# Antibody mutations at the interface with a tail assembly chaperone

The target is a tail assembly chaperone: MTDDIIQPPVIERAKVFINGVEVNPDDYAPAPVIDTKITRLAFLERFTDTEAVQVDLASQGATVEAATMRRFMQKVNAATFIDLSRPDTIDGVNALAAYGFFTVERASEILTAPIQEIELP

The starting antibody Fv, numbered sequentially along each chain: VH: QVQLQQSGPRLVRPSQTLSLTCAISGDSISSDLIVWSWIRQSPSRGLEWLGRTFYRGKWGNDYAVSVKSRITVNPDTSRNQFTLQLNSVTPEDTALYYCARTNFLYFYPYFDYWGQGTLVTVSS VL: QSALTQPASVSGSPGQSITISCTGTSSDIGRFNSVSWYQQHPDKAPKVLLYDVSKRASGVSSRFSGSKSGNTASLTISGLQAEDQADYHCSSFDTSVPWVFGGGTKLTVL

Modelled complex:
Amino acid sequence: MTDDIIQPPVIERAKVFINGVEVNPDDYAPAPVIDTKITRLAFLERFTDTEAVQVDLASQGATVEAATMRRFMQKVNAATFIDLSRPDTIDGVNALAAYGFFTVERASEILTAPIQEIELP
Amino acid sequence: QVQLQQSGPRLVRPSQTLSLTCAISGDSISSDLIVWSWIRQSPSRGLEWLGRTFYRGKWGNDYAVSVKSRITVNPDTSRNQFTLQLNSVTPEDTALYYCARTNFLYFYPYFDYWGQGTLVTVSS
Amino acid sequence: QSALTQPASVSGSPGQSITISCTGTSSDIGRFNSVSWYQQHPDKAPKVLLYDVSKRASGVSSRFSGSKSGNTASLTISGLQAEDQADYHCSSFDTSVPWVFGGGTKLTVL
């Protein structure tokens, strides 16, 4: 049984209305829920050891840049899970690419690689 | 004082490779938290970022999608410079080419030093 | 091709204020506070004026200010002077590439 709510936007002529949108009883058979949440460990493991070490070294100074990196890591460490679709997750990874810790293509790979079963909460 | 000095040929024939060099003084090409880019400017497209090189324990590159199949940006640490190679050029590659440095300050970097520019014409 | 839209030209008289717009999308200006502005005089390389939307680069006059709302960033030049006549370019990060630029705006000082 899925834990997720049923998606309301499927529209067909014989369907019941939810929030002004007509739905079909067959549409209440749960649609597959695409979950973009992974564990904190899984998120951290999407980075290579070299990438993680270079970010950590850059975060250790008394500069605004270093403090900004530490704040991002503090948010990751405080999260129960990491949602790869959240704007702030996407922005954090892309900012690391902007700083040159890895390429833009690598950042896309970290954010969009298919989620594996071992990564699920 | 950081200065970026460009060199390279100003006329390139179609289908050949455009090659430009950017020599750095007052900074190191392998400086932490610094990124080295090539940008070009044409009347039809304005400023266009092409690609970059950077050192973070190892060398990395990013390239713009529009040129990714044809571009290479290479560091040369012994000469403290970096190069642009653009293969298979057409007249649409005619532009004023700049090298530039990013400053890693606050949250997002910006281009704080630019080379003098090199107008490259691609024609027969 | 240009991911960010700027007016092709603007004009003003000495002492006036002018504003140059830079409009993008939710994938660039609307997502990141990464807008930079560059001034370019004829036959010269661009020179950074503003970064992070509104922060002035070293040595840049307080007559230059920046802001954004939604998907549109703005550069405002107050107390317009003859030497402000130049081309002005905006840039932003984008979800697909590190930098996208506007098409540029030619400012004429009358």

All structures and binding changes here are computed predictions, with no measurement to confirm them.

## The VH loops CDR-H2 and CDR-H3

With VH R56F, predicted affinity for the target worsens sharply. In CDR-H2, the arginine hydrogen-bonds to the backbone of target Y99 and lies against target G100 and F101. Phenylalanine cannot donate that bond, a plausible cause, though the mutant has no reliable modelled pose to inspect.

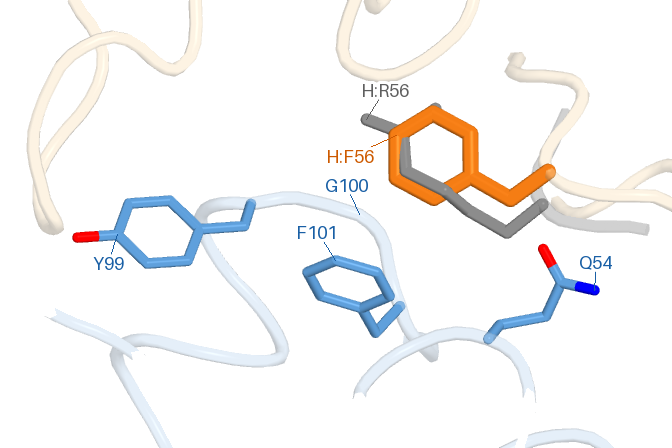
VH R56F is overlaid near target Y99, G100 and F101, with the old side chain gray, the new one orange and target residues blue. Dashes in these pictures mark polar contacts in a single prediction; the text goes by what most predictions agree on, which may be fewer bonds.

For VH F107Y in CDR-H3, predicted affinity is similar to that of the parent sequence, which is retained. The phenylalanine touches target T68, and its backbone bonds to target Y99. Tyrosine meets target D91 in a shifted pose, where a new contact between VH Y108 and target N94 may help offset losses at target V64 and V104.

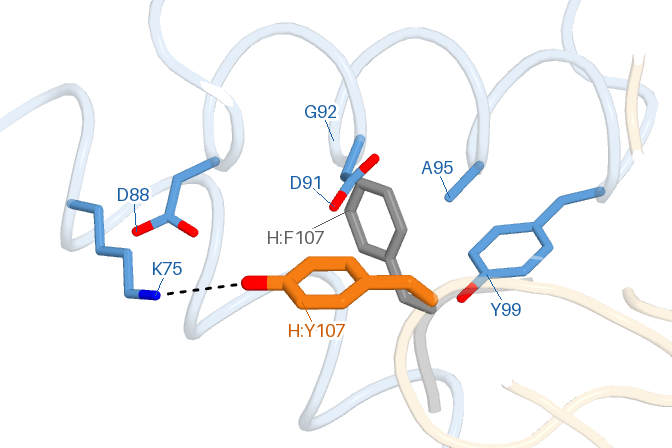
VH F107Y is overlaid near target D91, A95 and Y99.

## The VL loops CDR-L3 and CDR-L1

In silico, the VL F93V mutant's predicted affinity improves greatly, and it becomes the parent sequence. Both side chains at this CDR-L3 position rest on target A98, but the pose shifts. VH L33 and R56 reach target Q54, VH R56 moves its hydrogen bond from the backbone of target Y99 to that of G100, and VH K68 loses its salt bridge to target E105. The smaller valine may let the whole antibody settle more favorably.

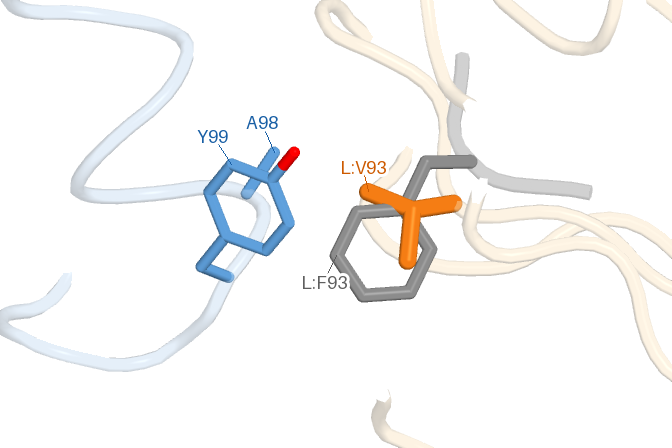
VL F93V is overlaid near target A98 and Y99.

For VL F32Y, the prediction is reduced binding. In the current pose, either ring at this CDR-L1 position sits against target A95 and Y99. Elsewhere, VL R31 loses its packing with target D91, and VH D62 with target V104, so the added hydroxyl may disturb the wider fit.

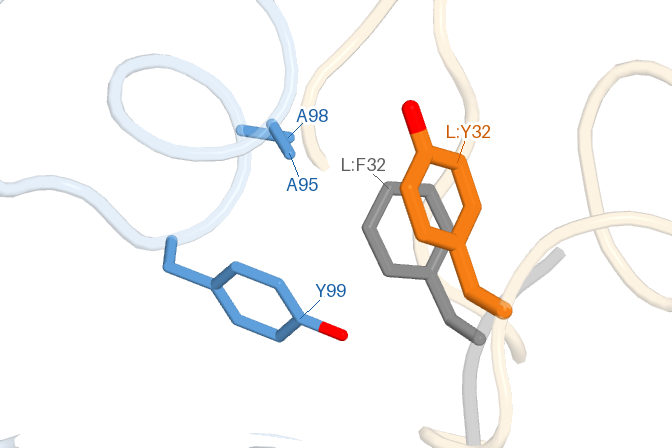
VL F32Y is shown with target A95, A98 and Y99.

With VL T95P, predicted affinity worsens. The CDR-L3 threonine only grazes target D91 and A98, whereas proline packs against target N94. VL V93 trades target A98 for Y99, which VL F32 no longer touches. Proline's constrained backbone may displace these useful neighbors.

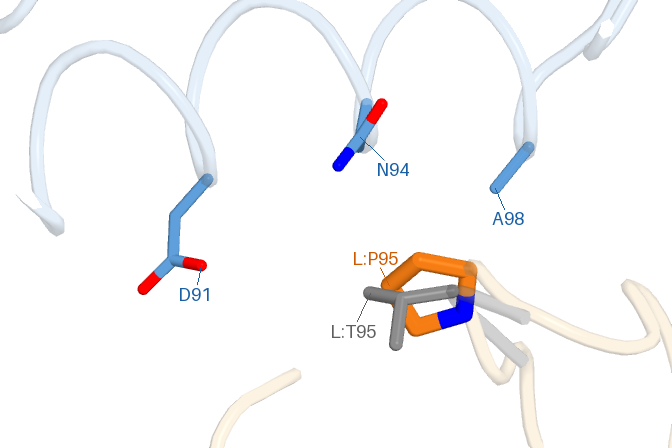
VL T95P is shown with target D91, N94 and A98.

For VL N33D, computed affinity is far lower than that of the parent sequence. The CDR-L1 asparagine lies against target E65 and bonds to it through its own backbone. Aspartate holds no stable contact, and the pose shifts, breaking VH contacts with target Q54 and T63. Repulsion between the new carboxylate and target E65 is a likely cause.

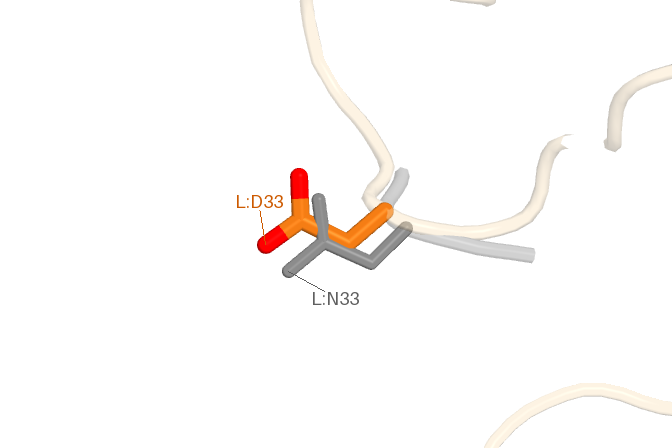
VL N33D is overlaid, with no target residue near enough to draw.

## The VH loops CDR-H3 and CDR-H1

On the parent sequence carrying VL V93, the VH F107Y mutant's modelled affinity declines. The phenylalanine now nestles among target A58, S59, E65, A66, M69, Y99 and F101. Tyrosine loses target S59, Y99 and F101, suggesting that its hydroxyl fits this largely nonpolar pocket poorly. A mutation tolerated in one pose can be costly in another.

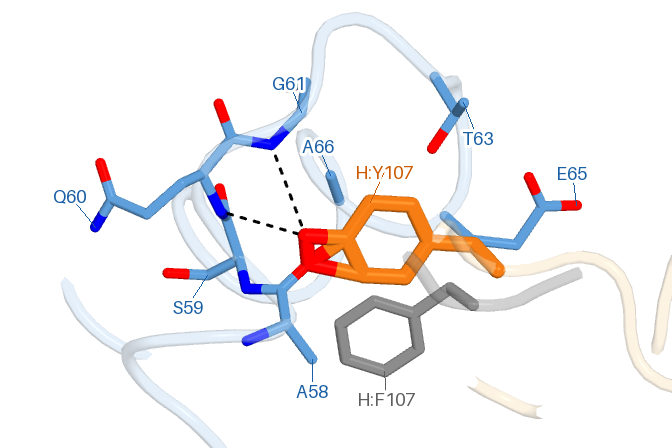
VH F107Y is shown with target A58, S59, E65 and A66.

For VH L33I in CDR-H1, the prediction is essentially unchanged binding, and leucine stays. Leucine contacts target Q54 and F101, while isoleucine only brushes Q54. VH R56 loses its bond to target Q54, but VL D52 no longer sits near the like-charged target E65, so losses and gains may cancel.

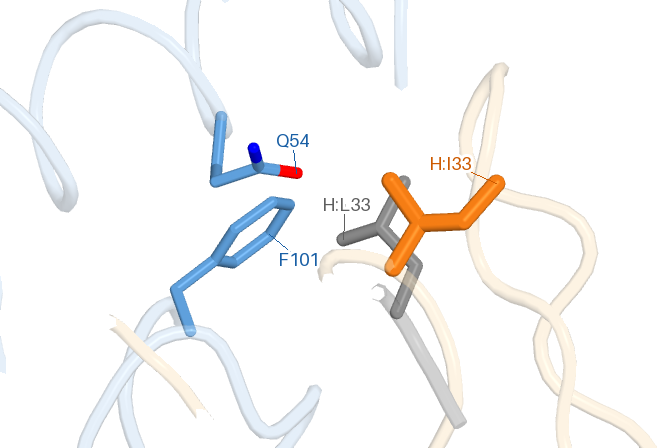
VH L33I is shown with target Q54 and F101.

## CDR-L3 beside target A98 and V104

With VL V93Y, predicted affinity worsens greatly. Tyrosine touches target A98 as valine does, but the antibody adopts a different pose. Together with the original phenylalanine, this suggests that an aromatic ring is too bulky here.

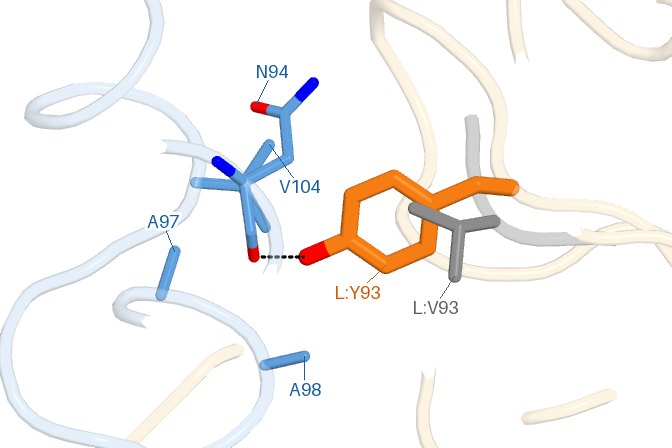
VL V93Y is overlaid near target N94, A97, A98 and V104.

For VL P98W, expected affinity is far lower than that of the parent sequence. Proline skims target A98 and V104, while tryptophan packs against V104 and shifts the pose. VH R56 returns to the backbone of target Y99, and VH contacts with target Q54 are lost. The large ring appears to undo part of the rearrangement that accompanies VL F93V.

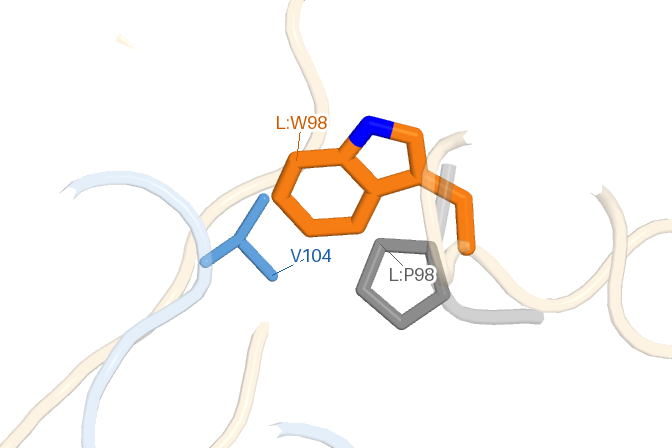
VL P98W is overlaid near target V104.

The VL V93T mutant's computed affinity declines steeply. Valine rests on target A98, but with threonine no dependable pose emerges. The two are similar in shape, with a hydroxyl replacing a methyl, so this position seems to need a side chain that is nonpolar as well as small.

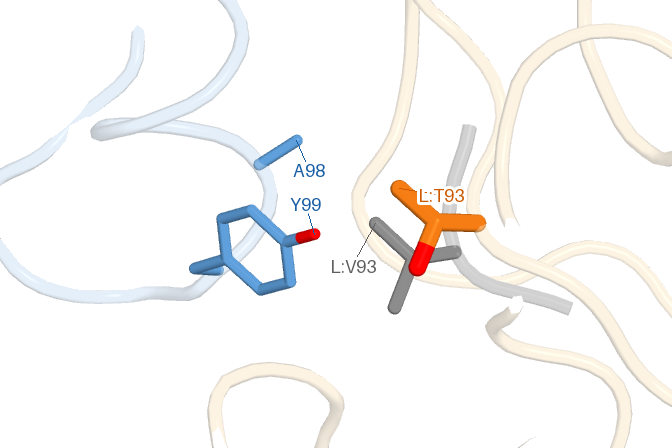
VL V93T is overlaid near target A98 and Y99.

## The VH loops along target Q54 and A97 to T103

For VH G60L in CDR-H2, the prediction is weaker binding. Glycine scarcely reaches target T103, and leucine packs against it. Although VL S34 gains a hydrogen bond to target Y99, those from VH R56 to target Q54 and from VL N33 to target E65 disappear, perhaps outweighing the gains.

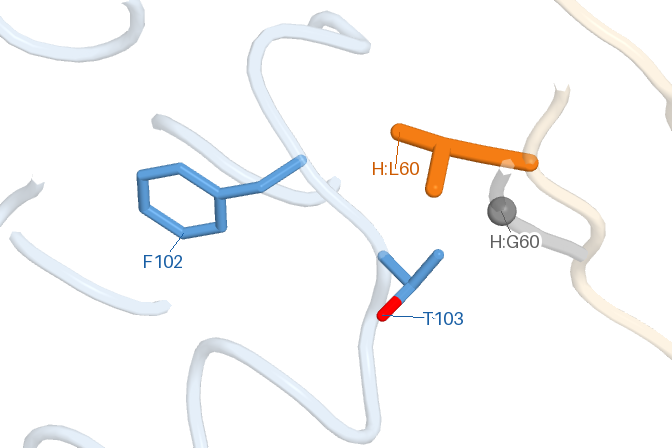
VH G60L is shown with target F102 and T103.

With VH R52F, predicted affinity worsens severely. This CDR-H2 arginine hydrogen-bonds to the backbone of target A97 and A98, near a helix end, where carbonyls are often exposed. Phenylalanine offers them no donor, which probably explains the loss, although the mutant cannot be placed with confidence.

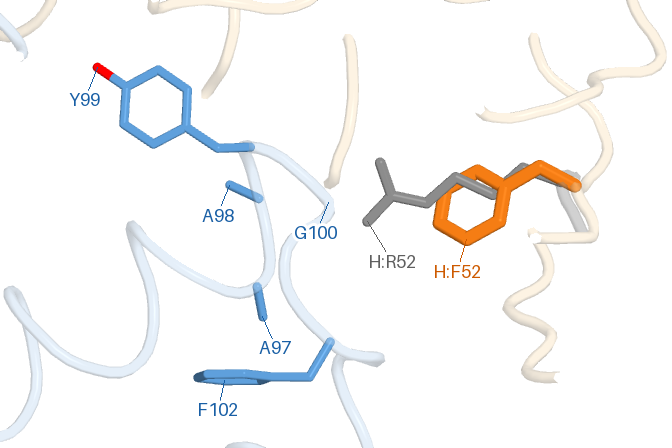
VH R52F is overlaid near target A97, A98 and F102.

For VH D32N in CDR-H1, modelled affinity is similar to that of the parent sequence, so aspartate stays. Asparagine turns a glancing contact with target Q54 into packing and a hydrogen bond. The contacts do not explain why this brings no benefit.

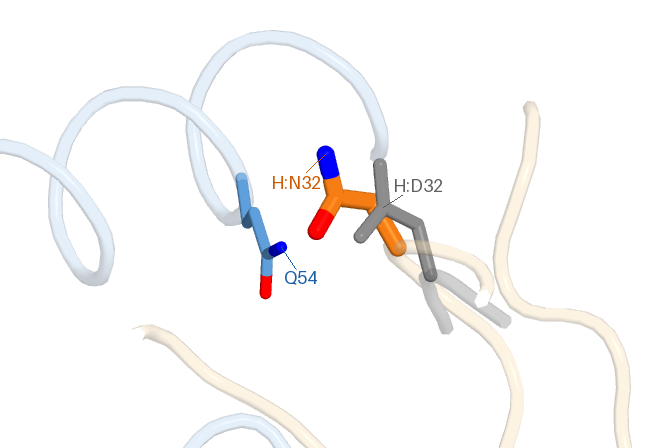
VH D32N is shown with target Q54.

The VH G60Y mutant's predicted affinity falls far below that of the parent sequence. Tyrosine packs against target T103, which glycine hardly touches, and this alone does not explain the drop. Since leucine also fares poorly, the position may have little room or need glycine's backbone flexibility.

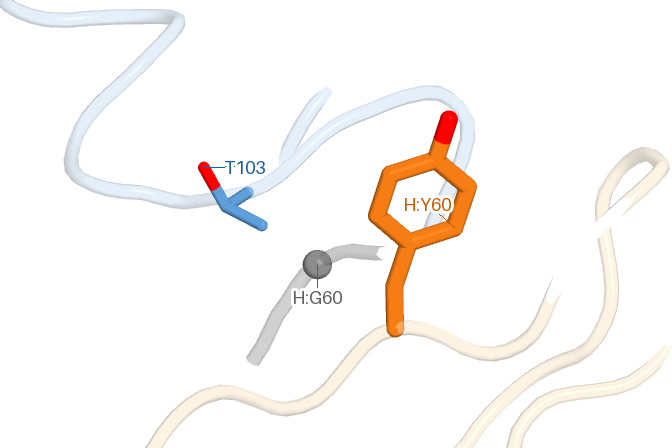
VH G60Y is shown with target T103.

For VH F54M in CDR-H2, the prediction is enhanced binding, and the mutation joins the parent sequence. Both side chains lie against target F102 and T103. The VH L33 backbone gains a bond to target Q54, and VH R56 exchanges its bond to Q54 for one to the backbone of target F101, while VH L33 leaves target F101 and VH Y106 loses its bond to target T63. Flexible methionine may preserve nonpolar packing while letting its neighbors adjust.

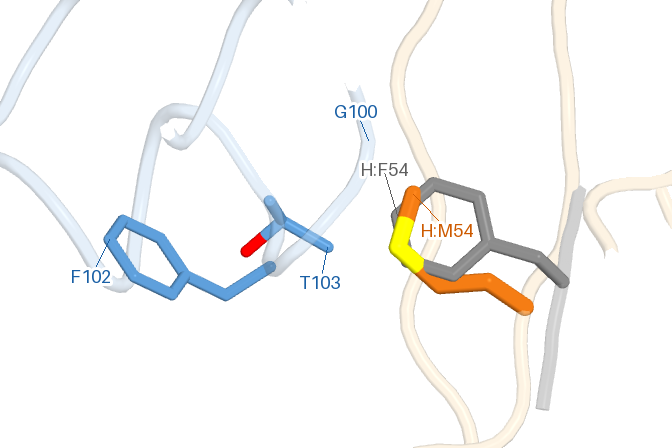
VH F54M is shown with target G100, F102 and T103.

With VH F104I in CDR-H3, predicted affinity improves, and the mutation is kept. Isoleucine covers target G100 and F101 just as phenylalanine does, while VH M54 loses contact with target T103. A compact side chain may fit this loop more easily, but the contacts do not establish why.

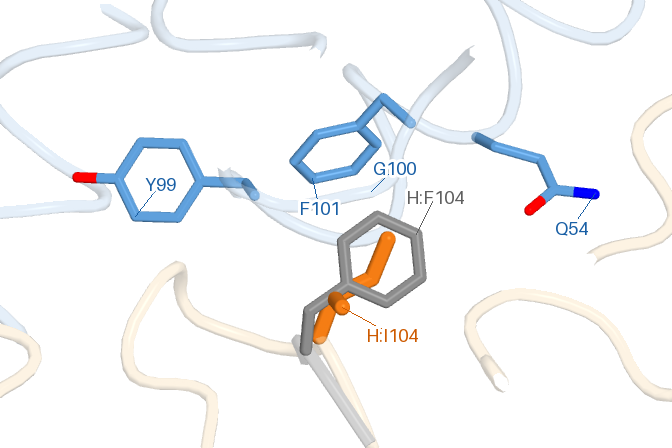
VH F104I is shown with target Y99, G100 and F101.

## The whole interface

The best design combines VL F93V with VH F54M/F104I. Its interface is modelled with confidence, and its predicted binding is far better than that of the start.

Its sequence: VH: QVQLQQSGPRLVRPSQTLSLTCAISGDSISSDLIVWSWIRQSPSRGLEWLGRTMYRGKWGNDYAVSVKSRITVNPDTSRNQFTLQLNSVTPEDTALYYCARTNILYFYPYFDYWGQGTLVTVSS VL: QSALTQPASVSGSPGQSITISCTGTSSDIGRFNSVSWYQQHPDKAPKVLLYDVSKRASGVSSRFSGSKSGNTASLTISGLQAEDQADYHCSSVDTSVPWVFGGGTKLTVL

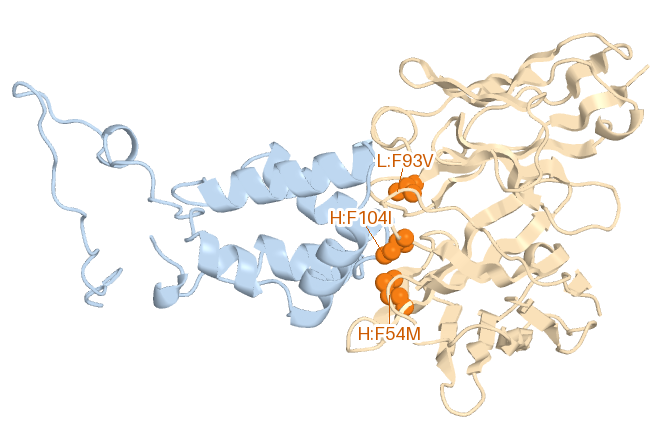
The complex shows the target in pale blue and the antibody in pale orange, with the VL F93V and VH F54M/F104I side chains as orange spheres.

The predictions favor hydrogen-bond donors facing the target backbone from A97 to F101, supplied by VH R52 and R56. Around them they favor nonpolar side chains of the right size: a small valine at VL 93 against target A98, a flexible methionine at VH 54 against target G100 and F102, and isoleucine at VH 104 against target G100 and F101. In this pose, phenylalanine is preferred to tyrosine both at VH 107, in the pocket lined by target A58, M69 and F101, and at VL 32, beside target A95 and Y99.

The predictions disfavor replacing either arginine with phenylalanine, adding bulk at VH 60, VL 93 or VL 98, making VL 93 polar, placing proline at VL 95, and putting a negative charge at VL 33 beside target E65.